Reasoning Through a Minibinder Interface, One Replacement at a Time

The target is the bacterial chemotaxis methyl-accepting receptor HlyB-like 4HB MCP domain-containing protein.

Target sequence: MSRCDMRKWTERRIAFVSLWISGLSFLIASGSGIWFSYKAQKLDERNFCFNYINSKLESIKTDVPDLPRLLSGCAVDPATYCGNARAAVTKIRNLVMALNDGLLESNAQFKDLDDALAAVKIYLKDTNNGNKDVLIEMGEKITSMLRAVDSVGMKKIKCLESL

Starting minibinder, the first working design: MLKKIEKLLKKIEKLVKKIEKKAKKHKKKSDKQLKALKKQVGHLKDQIEDVKDGDGDTSEEELEEILNNAKDIYKIVKRKLKKLEKQ

Predicted structure:
Amino acid sequence: MSRCDMRKWTERRIAFVSLWISGLSFLIASGSGIWFSYKAQKLDERNFCFNYINSKLESIKTDVPDLPRLLSGCAVDPATYCGNARAAVTKIRNLVMALNDGLLESNAQFKDLDDALAAVKIYLKDTNNGNKDVLIEMGEKITSMLRAVDSVGMKKIKCLESL
Amino acid sequence: MLKKIEKLLKKIEKLVKKIEKKAKKHKKKSDKQLKALKKQVGHLKDQIEDVKDGDGDTSEEELEEILNNAKDIYKIVKRKLKKLEKQ
């Protein structure tokens, strides 16, 4: 498999994650429009939740596509990449925790994603865990789980203040 | 930077207690958003404890992300409290 094929494969996975996040933002915006028939205080609560979700989505826009590179780099050049890799994992996990246990109704797929991110964080703490293939596989697992969450979230995403 | 994050956590916890009192007076015993905020505060506390247990191996980039998370939670908690005070 050529280096070009590997780069295109990685770019498609990064694009898929970005598409999932963009789809989530579109659904939240559409939902707020549909719910205008609710009382004014329910609208205010949705705007609060929507702003929080948008803030989290915007904050990871540039970091999620870079996670596989940071993880593989951590295996090869720990001094240069591992700090940034851990920061990126923490950033994505903050988004996932906000989506799973924060202002959205719980979703089992967000919990599975959070568990995977926690496993990566634990793996990175062990000084002997620098295997490049394992880190790449973990990054691919996280990307795959984000894809799986996209299909469920399109119709049932609700902020926790709704019944 | 850890000291700054801990100070902000203390402010957040104080505001959450005020929100709990307000929610109780408004008979919002099962306020799901308040429960979610308390879970987020718990996650922030866990992040801080992980930094303390890590013997100083937490990168500046990761500490900055934890601080950003604390700032976001603080904004949400303040807005929730202000909304309850208007009711």

Every structure and binding effect described here is computed; none has been measured in a laboratory.

What happens when the working design takes Asp57→Ser in its loop together with Glu62→Asp and Ile76→Lys, both in helix 3? Predicted affinity falls sharply, and the working design stays as it is. In that design, binder Glu62 pairs its charge with target Lys121 and hydrogen-bonds to Thr90, while Ile76 rests against target Tyr52. The variant yields no reliable docked arrangement, so its new contacts cannot be read. Lysine puts a charge where a nonpolar side chain met an aromatic ring, a plausible cost, but the trial cannot separate the three replacements.

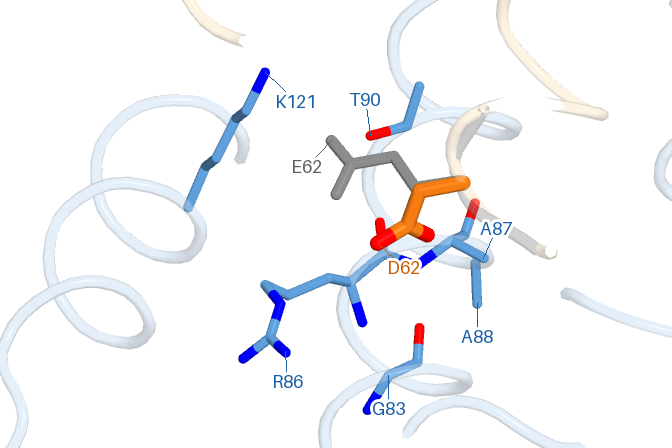
Glu62→Asp laid onto the earlier design's pose, with the old side chain gray, the new one orange and target residues including Arg86, Thr90 and Lys121 blue. Here and below, any dashes link polar atoms that lie close in one sampled model; some don't hold up in repeat predictions, and the text doesn't count them.

What does Glu62→Leu do on its own in helix 3? It is predicted to destabilize the complex severely, so Glu62 stays. This time the effect belongs to one replacement. The glutamate touches target Ala87 and Thr90, hydrogen-bonds to Thr90 and forms a salt bridge with Lys121. Leucine can offer neither the charge nor the hydrogen bond, which probably explains why the model loses its confident placement.

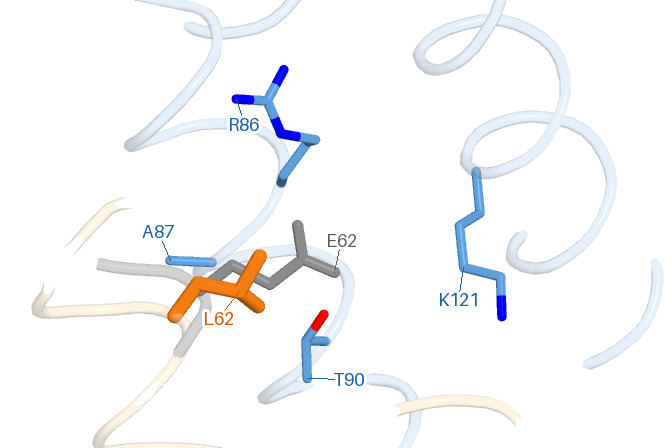
Close-up of Glu62→Leu with target residues Arg86, Ala87, Thr90 and Lys121.

Can the working design accept Ala36→Gly + Gln40→Leu in helix 2 and Glu65→Lys + Asn68→Lys in helix 3? The predicted effect is strongly negative, and none of the four is kept. Ala36 lies against target Gly102, Gln40 only grazes its neighbors, and Asn68 has no steady partner. Glu65 contacts target Thr90 and Lys91. A lysine there would bring like charge toward Lys91, a likely problem, though the group result cannot prove it.

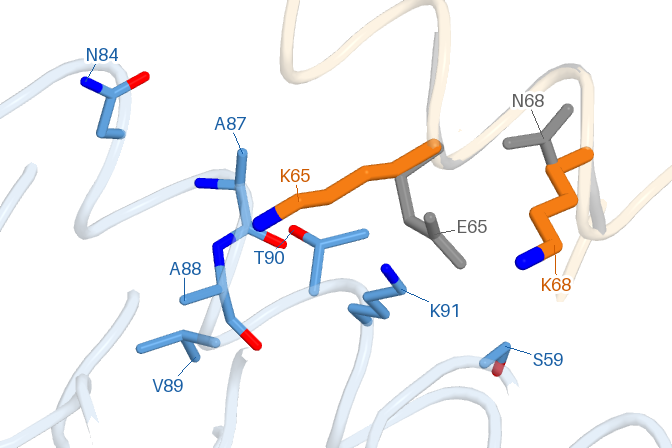
Glu65→Lys and Asn68→Lys laid onto the earlier design's pose, near target residues including Thr90 and Lys91.

How does Glu65→Gly fare alone in helix 3? It underperforms the working design in silico by a wide margin and is dropped. Glu65 normally covers part of target Thr90 and Lys91. Glycine has no side chain to do that, and the loss of this contact may be why no dependable pose emerges. Here a single position accounts for the whole predicted drop.

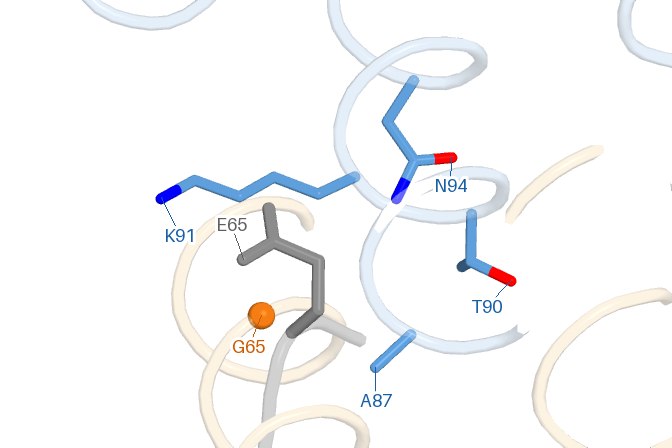
Close-up of Glu65→Gly with target residues Ala87, Thr90, Lys91 and Asn94.

What if three helix 3 residues change at once, Glu62→Asp + Ile66→Val + Arg79→Gln? Predicted affinity falls by a large amount, leaving the working design in place. Ile66 merely brushes target Thr90, whereas Glu62 has the contacts already described and Arg79 lies along Phe48. Aspartate keeps the negative charge on a shorter side chain, so it may reach Thr90 and Lys121 less well. Still, the model finds no trustworthy pose, and the blame cannot be divided.

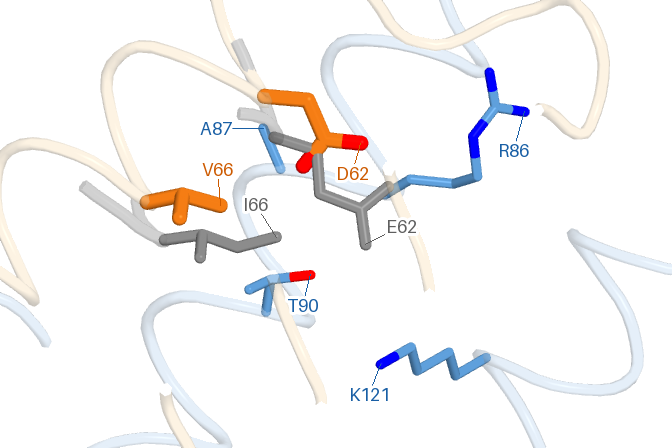
Close-up of Glu62→Asp and Ile66→Val with target residues Arg86, Ala87, Thr90 and Lys121.

Would the complex tolerate Asp31→Lys in helix 2 with Glu61→Met + Glu65→Lys + Lys83→Asn in helix 3? The combination is predicted to destabilize it greatly; all four are discarded. Asp31 has no steady target contact, but Glu61 touches Asn84, Glu65 touches Thr90 and Lys91, and Lys83 forms a salt bridge with Asp44 while lying against Glu45. Asparagine cannot supply Lys83's positive charge, one possible contributor among several.

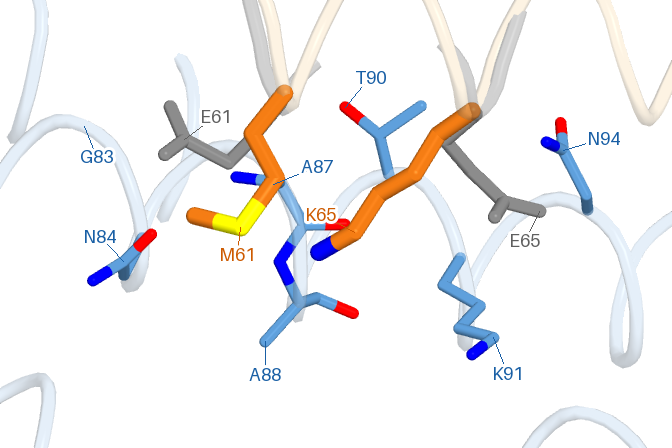
Glu61→Met and Glu65→Lys laid onto the earlier design's pose, near target residues including Asn84, Thr90 and Lys91.

What follows from Gln40→Leu in helix 2 plus Glu62→Ser + Ile76→Pro in helix 3? The predicted effect is negative and large, so the working design carries on unaltered. Gln40 makes only glancing contact with target Tyr52, Ala98 and Gly102. Glu62 and Ile76 have firmer partners: Thr90 and Lys121 for the first, Tyr52 for the second. Serine removes the charge that pairs with Lys121, which may matter, but no confident interface remains to show which replacement does the damage.

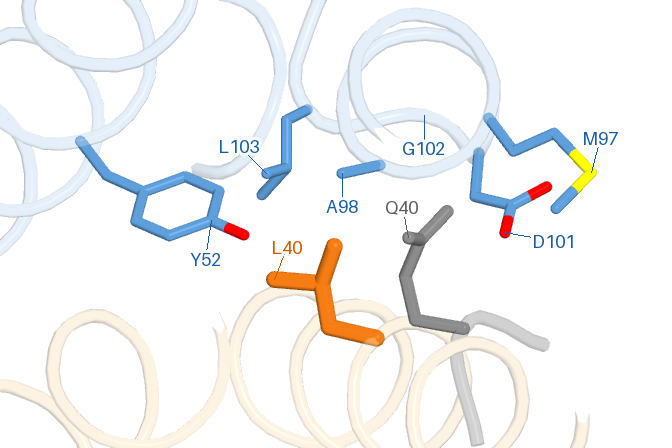
Close-up of Gln40→Leu with target residues including Tyr52, Ala98 and Gly102.

Does the working design gain from Lys32→Arg + Ala36→Glu in helix 2 and Glu62→Pro + Glu65→Ala in helix 3? No: predicted affinity drops steeply, and the set is rejected. Lys32 only skims target Leu160, and Ala36 sits against Gly102. The other two replacements remove both glutamates that face target Thr90. Proline also tends to disrupt a helix, a reasonable suspect here, although the lost pose leaves the cause unresolved.

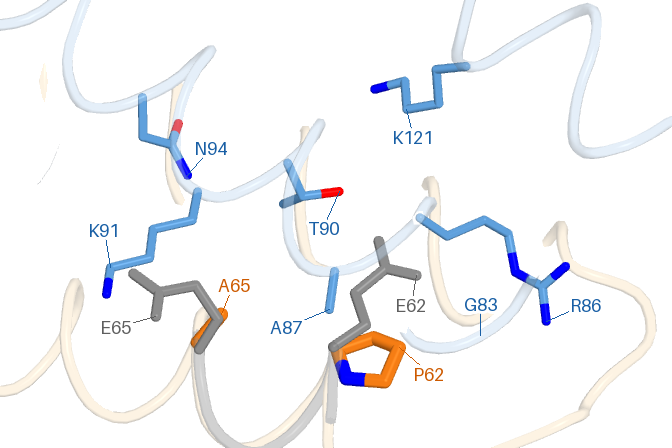
Close-up of Glu62→Pro and Glu65→Ala with target residues including Ala87, Thr90, Lys91 and Lys121.

What does a lone Ser59→Pro do in the loop before helix 3? It is predicted to stabilize the complex, a plain improvement, and becomes part of the working design. Ser59 had hydrogen-bonded to the backbone of target Gly83; Pro59 instead lies against Gly83 and Arg86. Nearby, binder Glu61 now touches Gly83, and Glu62 adds a salt bridge with Arg86. Proline's rigid ring may help hold the loop in a suitable shape.

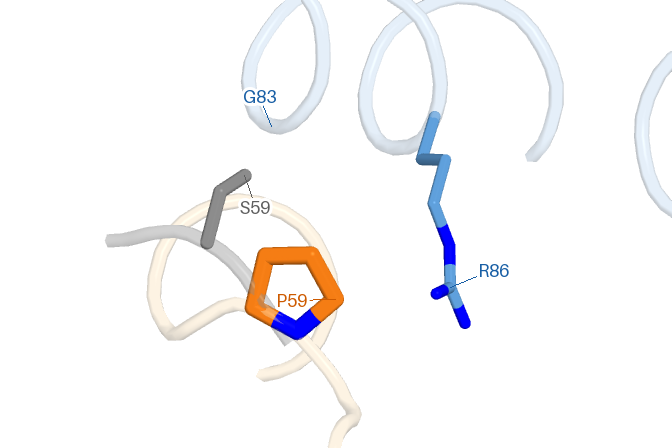
Close-up of Ser59→Pro with target residues Gly83 and Arg86.

Starting now from the Pro59 design, what do Asp50→Glu in helix 2 and Ile76→Met + Lys80→Phe in helix 3 achieve? The predicted effect is close to nil, and the working design is retained. Glu50 preserves the salt bridge with target Lys121. Met76 keeps Tyr52 and adds Phe48, while Phe80 reaches Leu163, where Lys80 had no steady partner. These extra nonpolar contacts bring no overall predicted gain, and the contacts do not explain why.

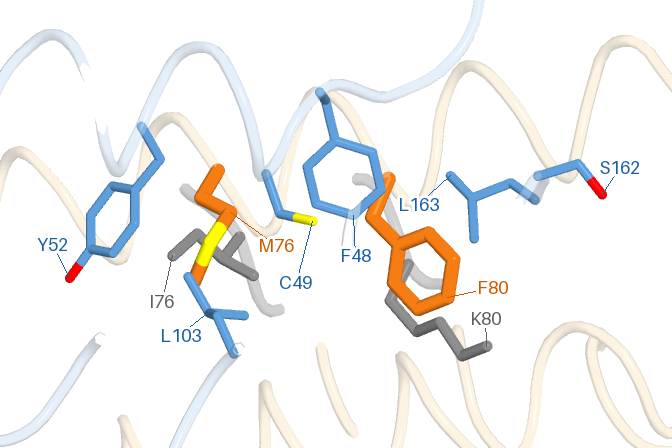
Close-up of Ile76→Met and Lys80→Phe with target residues including Phe48, Tyr52 and Leu163.

Can tyrosine replace both a helix 2 polar residue and the loop proline, as Gln47→Tyr + Pro59→Tyr, alongside Lys82→His in helix 3? The trio underperforms badly in silico, and Pro59 remains. Gln47 hydrogen-bonds to target Asn94, Pro59 rests on Gly83 and Arg86, and Lys82 has no steady contact. Tyrosine is much bulkier than either residue it replaces, so crowding is possible, but with no reliable pose this stays a guess.

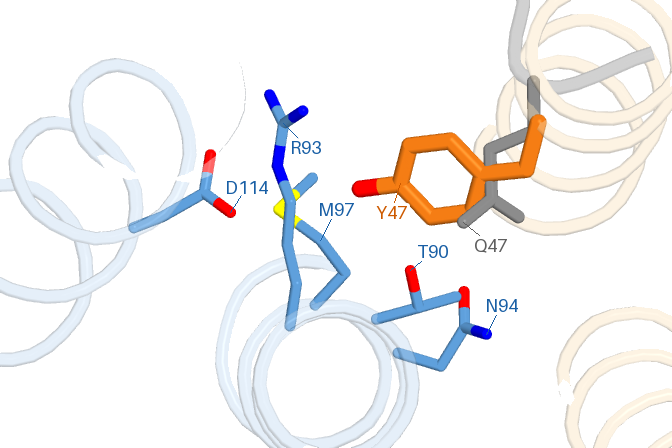
Close-up of Gln47→Tyr with target residues including Asn94 and Met97.

Is the loop more accommodating at Asp57→Tyr, tried alone? Predicted affinity hardly moves, and Asp57 is kept. Both side chains make only light contact with target Arg86. Elsewhere, binder Gln40 gains a hydrogen bond to Asp101 and Ile76 touches Phe48, yet neither shifts the overall prediction. A position this loosely engaged probably has little influence.

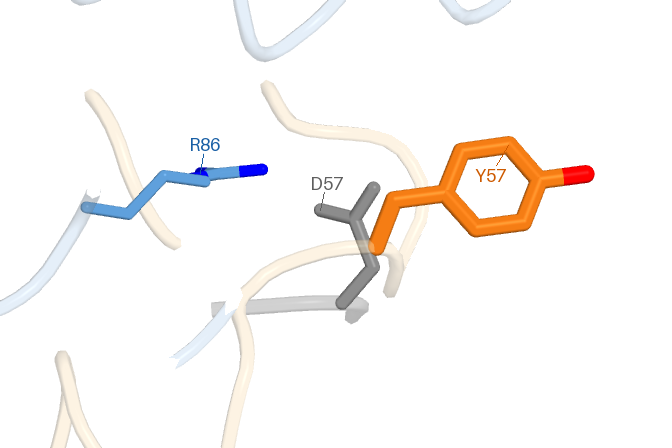
Close-up of Asp57→Tyr with target residue Arg86.

What becomes of the working design with Glu62→Ser + Asp72→Glu + Arg79→Lys, all in helix 3? The complex is predicted to be far less stable, and the replacements go no further. Since Pro59 arrived, Glu62 forms salt bridges with both target Arg86 and Lys121, besides its hydrogen bond to Thr90. Serine is uncharged and cannot form those bridges, a likely weakness. Asp72, paired with Lys56, and Arg79, beside Phe48, also change, so the share of each is unknown.

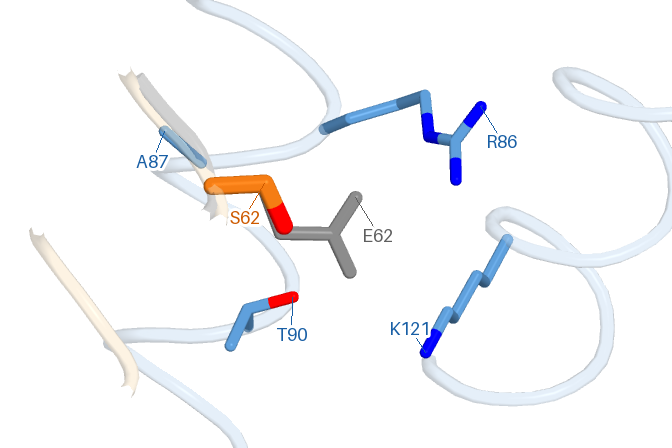
Glu62→Ser laid onto the earlier design's pose, near target residues Arg86, Ala87, Thr90 and Lys121.

How does the working design respond to Glu65→Pro + Asp72→Ser + Lys80→Leu along helix 3? The predicted effect is strongly negative, so it is left unchanged, though here the interface can still be read. Pro65 touches target Ala87, Thr90 and Lys91, and its backbone hydrogen-bonds to Asn94. Leu80 meets Leu163. Ser72 keeps a hydrogen bond to Lys56 but loses the salt bridge, which may contribute. The visible contacts do not account for so large a fall.

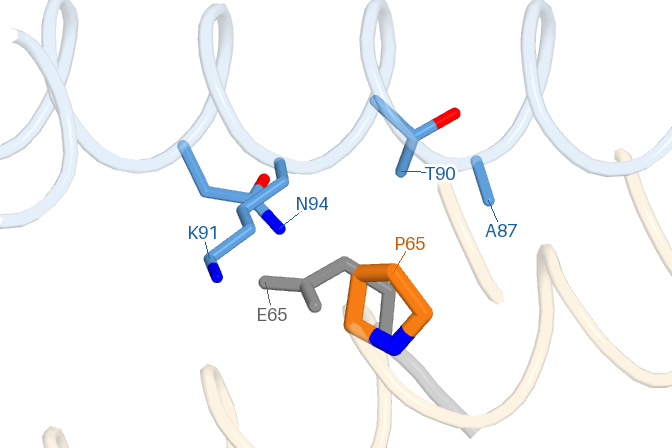
Close-up of Glu65→Pro with target residues Ala87, Thr90, Lys91 and Asn94.

What if Gln33→Asp + His43→Tyr in helix 2 join Asn69→Tyr in helix 3? Together they outperform the working design in silico by a plain margin, and all three are carried forward. Asp33 hydrogen-bonds to target Ser162, which Gln33 only grazed. Tyr43 gives up His43's hydrogen bond to Asp101 but lies against Asn94 as well as Met97. Tyr69 still touches Asn94, and Asp72 gains a hydrogen bond to Tyr52. The broader surface of Tyr43 may help, but credit belongs to the group.

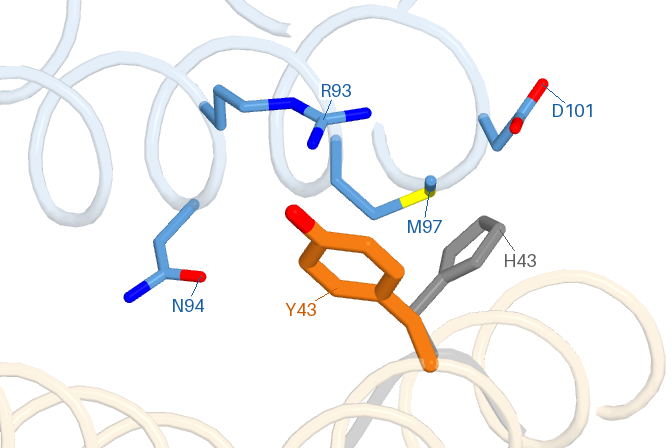
Close-up of His43→Tyr with target residues Arg93, Asn94, Met97 and Asp101.

From this updated design, what do Gln47→Leu in helix 2 and Asp72→Phe + Lys83→Arg in helix 3 bring? Predicted affinity falls, clearly though not drastically, and the three are set aside. Leu47 loses the hydrogen bond to target Asn94. Phe72 contacts Tyr52 and Ala98 but gives up Asp72's hydrogen bond to Tyr52 and salt bridge with Lys56. Arg83 forms a salt bridge with Glu45 and hydrogen-bonds to the backbone of Leu163, yet sits near like-charged Lys42. Lost polar pairing may outweigh the gains.

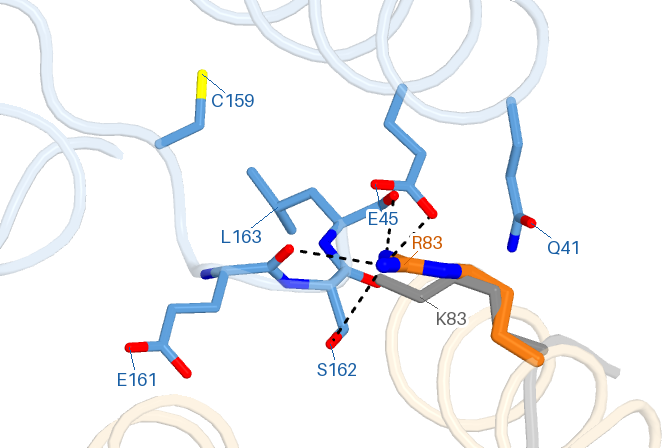
Close-up of Lys83→Arg with target residues including Glu45 and Leu163.

What happens with Gln40→Arg + Tyr43→Gln in helix 2 and Tyr69→Asn + Ile76→Phe in helix 3? The predicted effect is positive, a plain gain, and all four enter the working design. Arg40 hydrogen-bonds to target Tyr52 and still touches Ala98, despite lying near like-charged Lys56. Gln43 keeps Met97 and regains a hydrogen bond to Asp101; Asn69, the starting residue restored, hydrogen-bonds to Asn94. Phe76 touches Leu103 and Leu160 as well as Phe48 and Tyr52. Its larger nonpolar surface plausibly helps, though the trial does not isolate it.

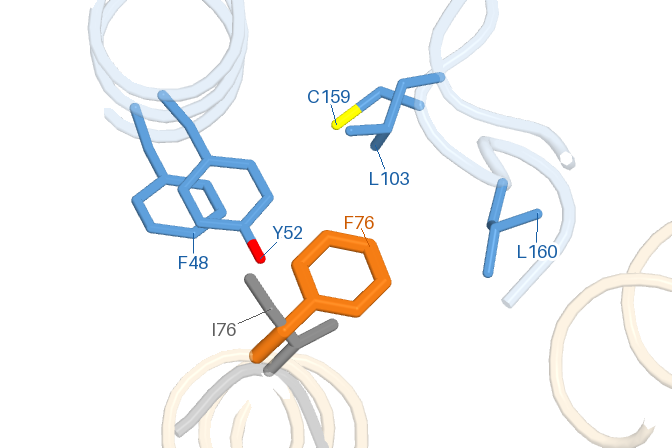
Close-up of Ile76→Phe with target residues Phe48, Tyr52, Leu103, Cys159 and Leu160.

The overall best is this latest working design, predicted to bind far better than the start. It carries Asp33, Arg40, Gln43, Pro59 and Phe76.

Final minibinder: MLKKIEKLLKKIEKLVKKIEKKAKKHKKKSDKDLKALKKRVGQLKDQIEDVKDGDGDTPEEELEEILNNAKDIYKFVKRKLKKLEKQ

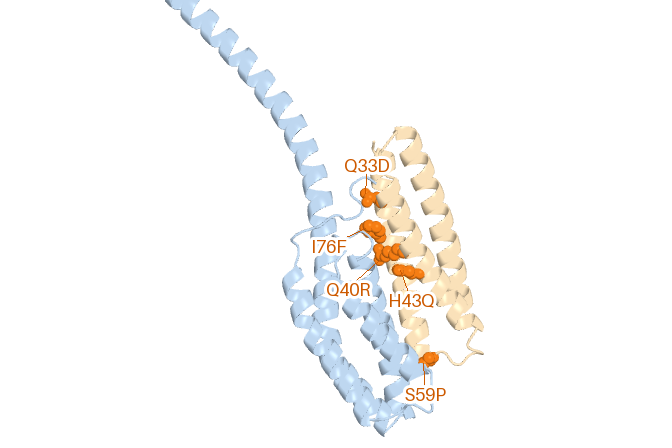
The whole final complex, with the target pale blue, the binder pale orange and the side chains that differ from the start shown as orange spheres.

What, then, does this target want from a binder? The predictions favor acidic residues on helix 3 facing the target's Arg86, Thr90, Lys91 and Lys121. Glu62 and Glu65 are the clearest cases, because single replacements by leucine and glycine respectively are each heavily penalized. Other substitutes there also fail, but only in groups. Pro59 is the one improvement isolated to a single residue.

Elsewhere the lessons are more tentative. Position 76 appears to suit a large nonpolar side chain against Phe48, Tyr52, Leu103 and Leu160: phenylalanine belongs to an improving group, methionine to a neutral one, and lysine and proline to failing ones. Asp72 fits beside Lys56 and Tyr52, while Gln43, Gln47 and Asn69 offer hydrogen bonds to Asp101 or Asn94. Asp33 meets Ser162, and basic Arg79, Lys80 and Lys83 suit the end of the target that carries Asp44 and Glu45.

The predictions advise against removing the charge at 62, stripping the side chain at 65, or assuming that added nonpolar contact always pays, since Phe80 and Leu80 both reach Leu163 without an overall gain. Position 57 matters little when changed to tyrosine alone.